Q: The target is a bacterial VanZ-like domain-containing protein: MNLPRNRFILLSALWFAGSIYSLLFKAAETAPPPFPHFDKVAHLALFFAQIWLLTKAFRTDNRPIPYRSLMVFALCFALFSECAQAWFTATRTGSLGDVLADLTGAALALFTARAACRPD

The starting minibinder is: SEFLKKTIKMLKKNLKMAEEMLAEEEEKLENGENPHDTSGNIIVISMVIAPLRFTIADLEAELAAQ

Modelled complex:
């Protein structure tokens, strides 16, 4: 996949790095979550922002949004992150619910980006 | 300490870029340009800005403690 060169791709890269840190390396999560289901909301938000920024990177350069490639990226990252979390932490296990939240966020970002592009 | 200063400088540059992007999107929204797309951009750019500011403040506090 040939990536665009603009400010949205830079933000996307920054967000991706922060996502890796939050999902994989913040294993010492000793504070309780601020509310129930925070982990599901966090997963959804991380993936929504990631895919949204990528869609805008392509649109800003007047390129078509590669929906299939972005969804494949989202799926691969979701599965990798769940496997890595299960592998690297004794206190954090992978869960199907987390993958579903991840994919829901990604799908919402792709759906809303496609809807924003469609003329009536 | 040079690494910390360099990292803070890099993050501040990215923060300035993100704040400029946010201001541009807010102006587009006021003009009514692509309101759904612009609203999504504002939300997501704001989601990037907040933790970036937080991280810079933490690193500056760490630098001052040295």
């Amino acid at each position: 996949m040939n990536l665009p060169r603009n400010r949205f791709i830079l933000l996307s890269a920054l967000w991706f790095a922060g996502s890796i840190y939050s999902l994989l390396f913040k294993a010492a999560e000793t504070a309780p979550p601020p509310f129930p289901h925070f982990d599901k909301v966090a997963h959804l938000a991380l993936f929504f922002a990631q895919i949204w920024l990528l869609t805008k990177a392509f649109r800003t350069d007047n390129r078509p949004i590669p929906y299939r490639s972005l969804m494949v990226f989202a799926l691969c990252f979701a599965l990798f992150s769940e496997c890595a979390q299960a592998w690297f932490t004794a206190t954090r296990t992978g869960s199907l619910g987390d993958v579903l939240a991840d994919l829901t966020g990604a799908a919402l970002a792709l759906f809303t980006a496609r809807a924003a592009c469609r003329p009536d | 300490s040079e690494f910390l200063k360099k990292t803070i400088k890099m993050l501040k540059k990215n923060l300035k870029m993100a704040e400029e992007m946010l201001a541009e999107e807010e102006e587009k929204l006021e003009n009514g340009e692509n309101p759904h797309d612009t609203s999504g951009n504002i939300i997501v750019i704001s989601m990037v800005i907040a933790p970036l500011r937080f991280t810079i403040a933490d690193l500056e506090a760490e630098l001052a403690a040295q």

Where do they meet?

A: On a largely hydrophobic, helical surface. Binder Met17 and Met21, in helix 1, lie against target Arg7 and Leu11. In helix 2, binder Val44 nestles among target Phe48, Ala49, Trp52 and Leu53. Acidic binder residues pair with target Arg7, Lys56 and Arg59. Every structure and outcome here is computed, not measured.

Q: True or false: editing the binder with A18G, D37A and L52F would favour binding.

A: False; predicted binding is far worse, with no reliable pose. Binder Asp37 had salt bridges to target Lys56 and Arg59, Leu52 met target Leu14, and Ala18 grazed target Leu11. Lost charge, added bulk or helix-loosening glycine could each contribute.

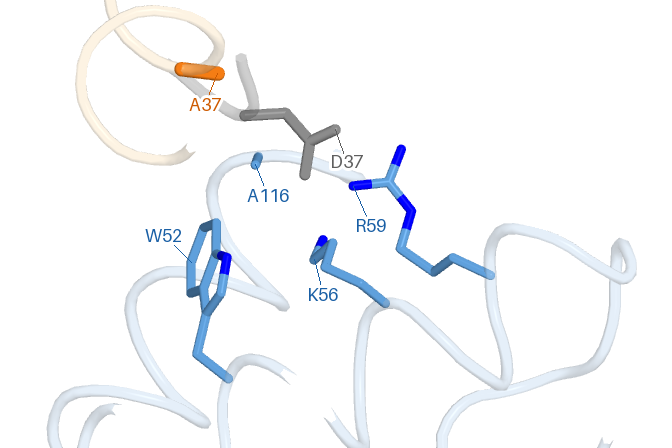
D37A overlaid on the earlier pose near target Lys56 and Arg59, with the old side chain gray, the new orange and target residues blue. Throughout, dashed lines are the polar contacts of just the one model drawn; only those that persist from model to model count as bonds in the text.

Q: Comment on whether K9R, K13R and T38A favour or disfavour binding.

A: They are predicted to do neither. None of these positions steadily touches the target, before or after.

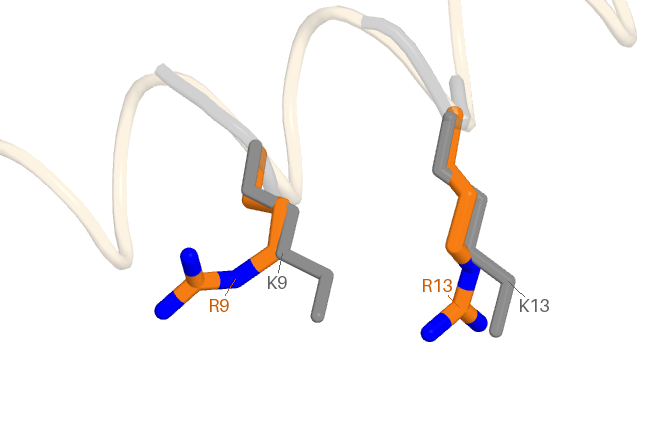
K9R and K13R, with no target residue close enough to draw.

Q: What do E24S, V44S and L52P do to affinity?

A: They sharply reduce predicted affinity, leaving the pose uncertain. Binder Glu24 had paired with target Arg7. Serine probably suits the greasy pocket around binder Val44 poorly, and proline may distort helix 2.

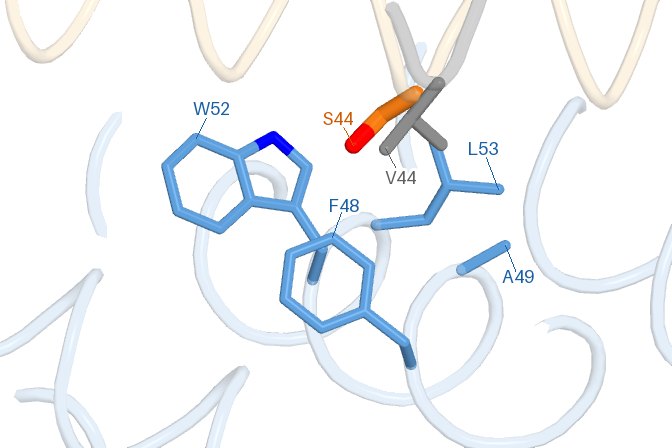
V44S overlaid on the earlier pose among target Phe48, Ala49, Trp52 and Leu53.

Q: Which direction does binding move with D37Q and V48W?

A: Steeply downward in the prediction, with no dependable pose. Glutamine cannot form binder Asp37's salt bridges, and tryptophan may be too large where binder Val48 met target Trp15.

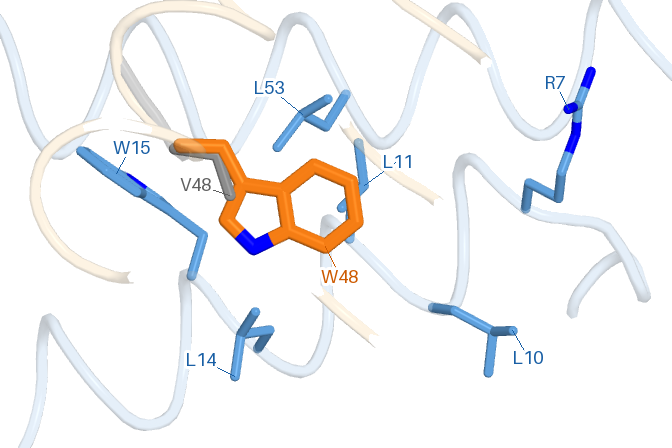
V48W overlaid on the earlier pose near target Leu11, Leu14 and Trp15.

Q: Would you expect E20Q, E24S and D37I to destabilise the complex?

A: Yes, it is likely destabilised, and the pose is unresolved. Binder Glu20 only brushed target Arg7, but binder Glu24 and Asp37 made salt bridges, so lost charge pairing is a plausible cause.

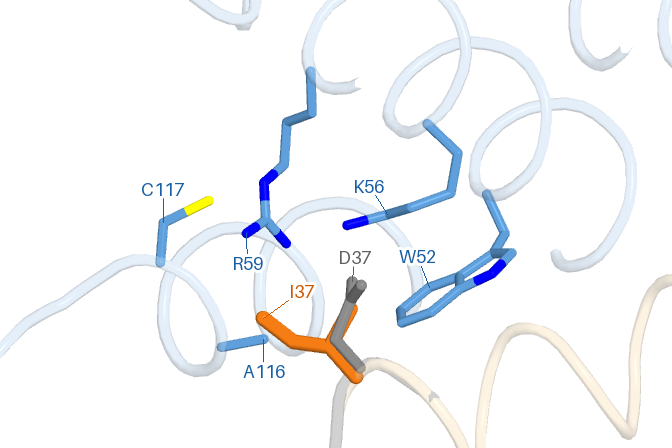
D37I overlaid on the earlier pose near target Trp52, Lys56 and Arg59.

Q: Do A18L and V48A improve binding?

A: No, predicted binding is much worse, without a trustworthy pose. Leucine may crowd the space beside target Leu11, while alanine offers target Trp15 less surface than valine did. The starting sequence remains the working design.

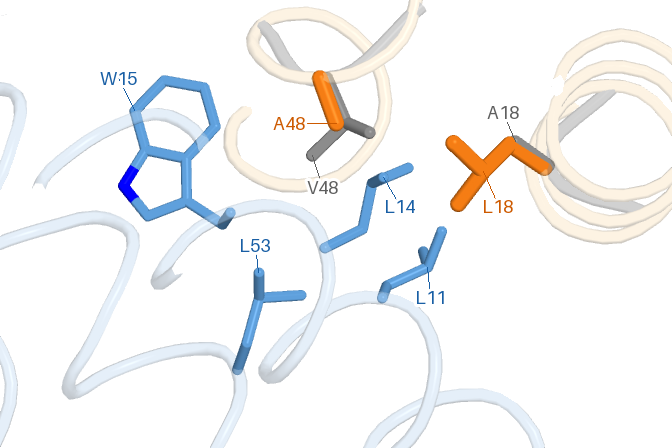
V48A and A18L overlaid on the earlier pose near target Leu11, Leu14 and Trp15.

Q: True or false: N41D and P51Q would favour binding.

A: True, as modelled, and both enter the working design. Binder Asp41 keeps asparagine's hydrogen bond to target Trp52 and adds a salt bridge to target Lys56. Binder Gln51 rests against target Trp15 and Gly18, where proline hardly made contact, and may suit the helix better. Binder Asp58 also pairs with target Lys26. Either edit could be responsible.

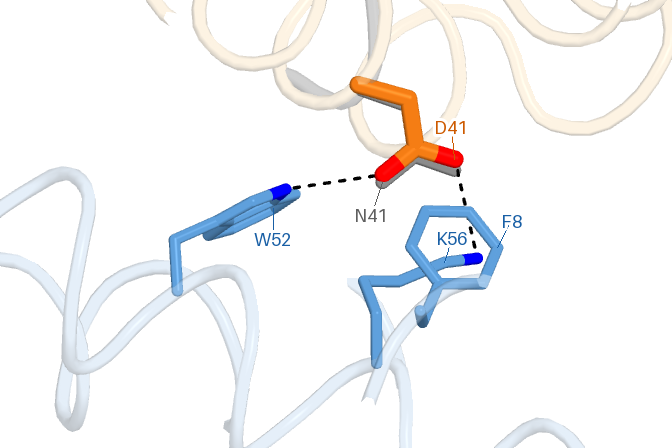
N41D beside target Phe8, Trp52 and Lys56.

Q: Does G40V favour or disfavour binding?

A: It favours predicted binding and is kept. Glycine only skimmed target Trp52, whereas valine presses against both that ring and target Phe48. This lone edit probably helps by filling a gap beside the aromatics.

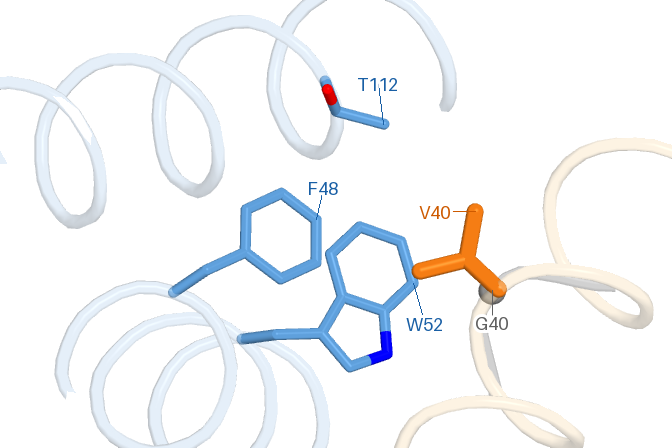
G40V beside target Phe48, Trp52 and Thr112.

Q: What do Q51E and D58E do to affinity?

A: They leave predicted affinity about the same and are not kept. Binder Glu51 retains target Trp15 but loses Gly18, and binder position 58 gives up a faint touch on target Tyr21. Neither lost contact appears essential.

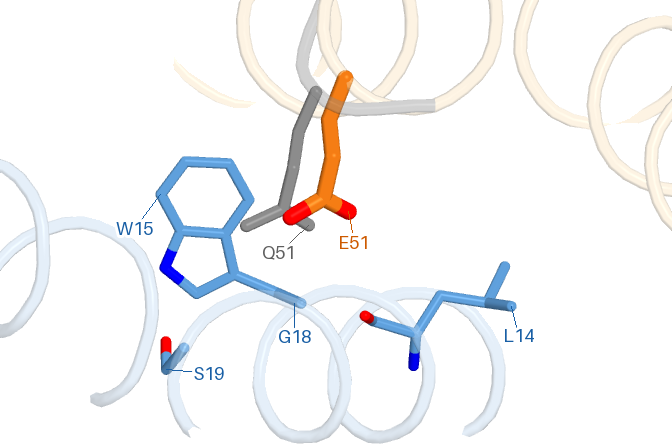
Q51E near target Trp15 and Gly18.

Q: Which way does binding move with M17D and M47Y?

A: Downward, as predicted. Binder Met17 covered target Arg7, Leu10 and Leu11, while aspartate makes no lasting contact. Binder Tyr47 keeps target Trp15 but loses Ala45 and Ala49. Flexible, nonpolar methionine may follow these surfaces better.

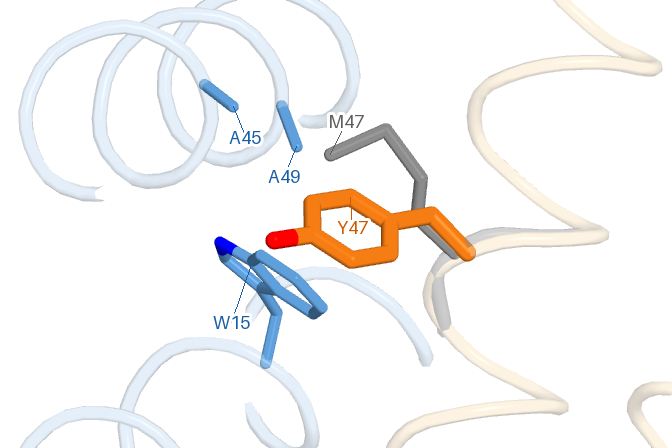
M47Y near target Trp15, Ala45 and Ala49.

Q: Would you expect M17E and D41I to destabilise the complex?

A: Yes, a large destabilisation is expected. Binder Glu17 trades hydrophobic packing for a salt bridge to target Arg7. Binder Ile41 touches target Phe8 and Trp52 but forfeits aspartate's hydrogen bond and salt bridge, and binder Val44 and Met47 lose some packing. The new contacts apparently cannot compensate.

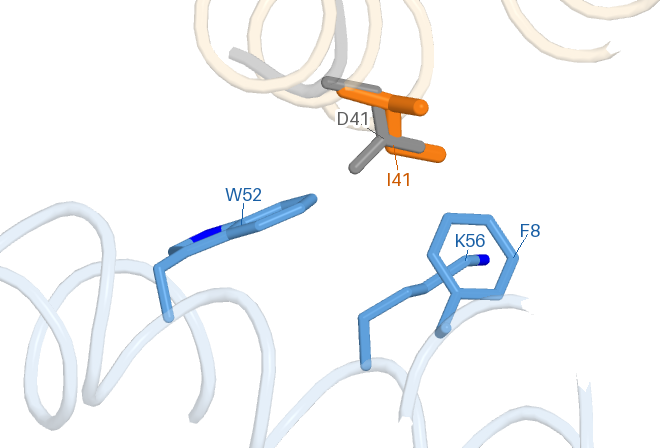
D41I beside target Phe8, Trp52 and Lys56.

Q: Do E2H and K9R improve binding?

A: Yes, in the prediction, and both are carried forward. Neither helix 1 position steadily meets the target before or after, so the contacts do not explain the gain.

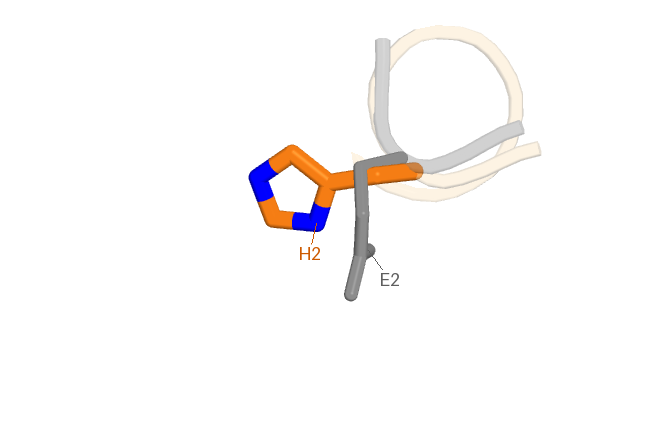
E2H, with no target residue close enough to draw.

Q: True or false: relative to the working design, D37N, V40W and M47L would favour binding.

A: False; computed binding hardly changes, so none is kept. Binder Asn37 replaces the salt bridges with a hydrogen bond to target Arg59, Trp40 extends to target Thr112, and Leu47 loses target Ala45. Gains and losses may cancel in this step.

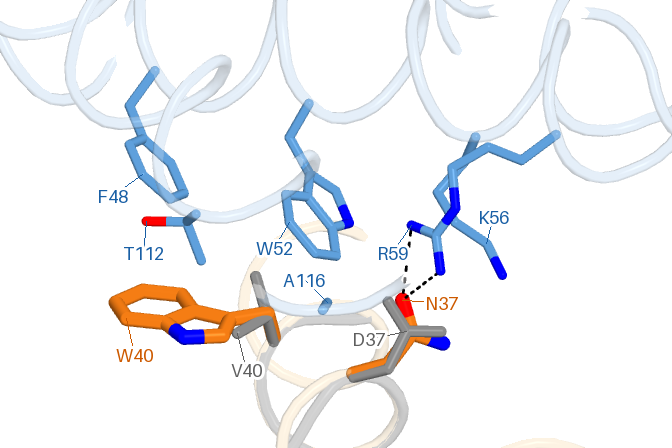
D37N and V40W near target Phe48, Trp52, Lys56, Arg59 and Thr112.

Q: Comment on whether M47F favours or disfavours binding.

A: It does neither in the prediction, so methionine stays. Phenylalanine holds target Trp15 but not Ala45, suggesting that the alanine contact is dispensable.

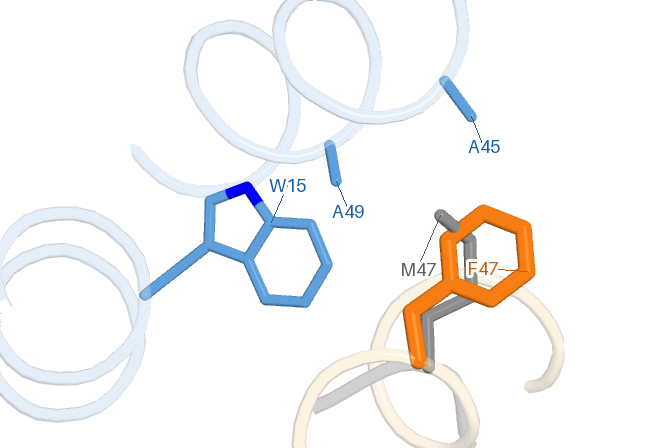
M47F near target Trp15, Ala45 and Ala49.

Q: What do N14W and I45F do to affinity?

A: They reduce predicted affinity. Binder Trp14 meets target Leu14 as asparagine did, and binder Phe45 reaches beyond target Leu11 to Phe8 and Leu53. The contacts offer no clear reason, though the larger rings may strain the fit.

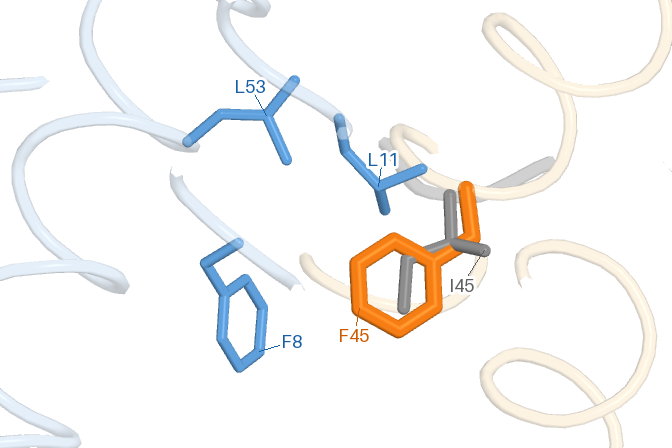
I45F near target Phe8, Leu11 and Leu53.

Q: Which direction does binding move with M21D and Q51Y?

A: Far downward, as modelled. Binder Asp21 keeps target Arg7 but loses Phe8 and Leu11, and binder Met17 also leaves that leucine. Binder Tyr51 adds hydrogen bonds to target Ser22 and the Gly18 backbone. Placing a charge on the hydrophobic patch may outweigh them, but this step isolates neither edit.

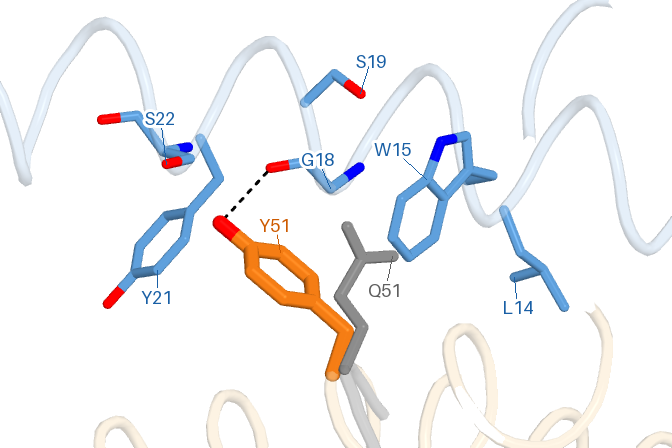
Q51Y near target Trp15, Gly18 and Ser22.

Q: Would you expect F3H, E27A and H36L to destabilise the complex?

A: No, it is predicted to be stabilised, and all three join the working design. Binder His36 had no steady contact, whereas leucine settles against target Thr112, Ala115 and Ala116, whose small side chains leave room for it. The other two positions stay off the interface, making leucine the likeliest, though unproven, contributor.

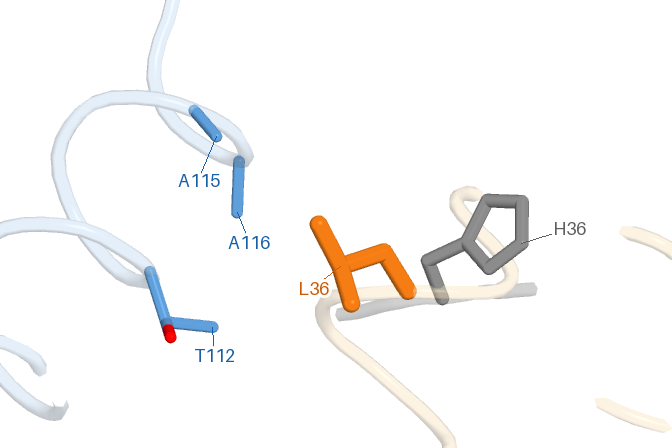
H36L beside target Thr112, Ala115 and Ala116.

Q: Does V44I improve binding?

A: No, it is predicted to be roughly neutral, so valine stays. Isoleucine meets the same target residues, Phe48, Ala49, Trp52 and Leu53. The pocket seems to accept an extra carbon without rewarding it.

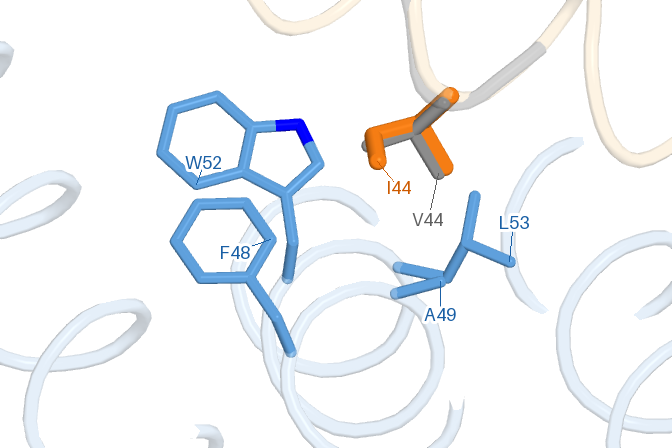
V44I among target Phe48, Ala49, Trp52 and Leu53.

Q: True or false: N14S, I45L and D58T would favour binding.

A: False; predicted binding is about the same, and they are dropped. Binder Ser14 loosens the contact with target Leu14, position 45 remains marginal, and Thr58 no longer grazes target Tyr21. Binder Ala18 and Val48 gain packing against target Leu11, perhaps compensating.

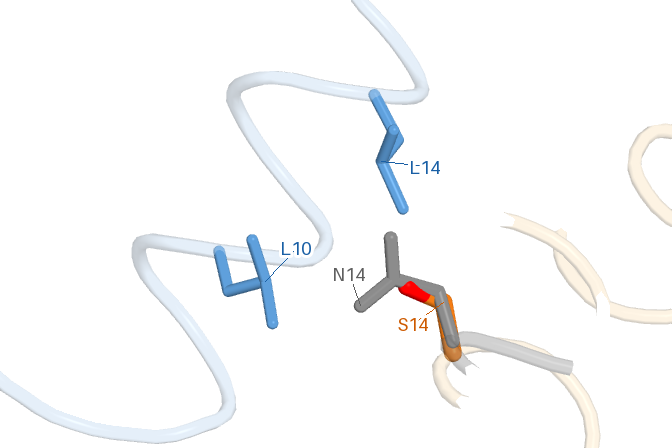
N14S near target Leu10 and Leu14.

Q: Which design is best overall?

A: The one carrying E2H, F3H, K9R, E27A, H36L, G40V, N41D and P51Q. It has a confidently modelled interface and is predicted to bind far better than the start: SHHLKKTIRMLKKNLKMAEEMLAEEEAKLENGENPLDTSVDIIVISMVIAQLRFTIADLEAELAAQ

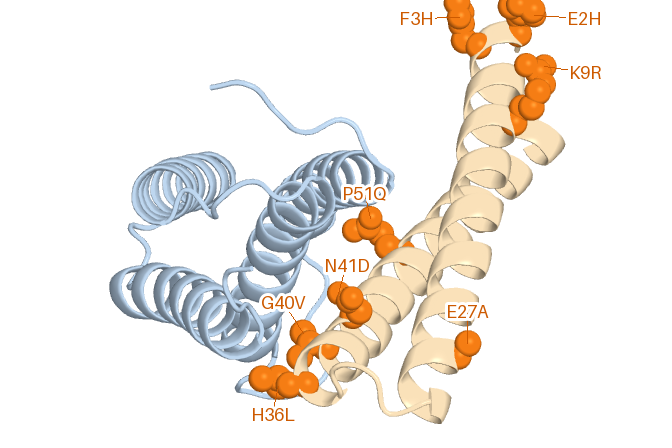
The final complex, target pale blue and binder pale orange, with side chains that differ from the start as orange spheres.

Q: What does this target want from a binder?

A: The predictions favour hydrophobic packing bordered by acids. On helix 1, binder Met17 and Met21 cover the patch around target Leu11. On helix 2, binder Val40 and a valine or isoleucine at 44 fit against target Phe48 and Trp52, while binder Leu36 covers target Thr112, Ala115 and Ala116. Target Trp15 accepts binder Gln51 and methionine or phenylalanine at 47, and target Leu14 takes binder Leu52. Binder Glu24 pairs with target Arg7, Asp37 with target Lys56 and Arg59, and Asp41 with target Lys56 and Trp52.

The cautions are less certain because they come from combined edits. The predictions lean against charges at binder positions 17 and 21, removing those interface acids without compensation, resizing 18 and 48, large rings at 14 and 45, serine at 44 and proline at 52.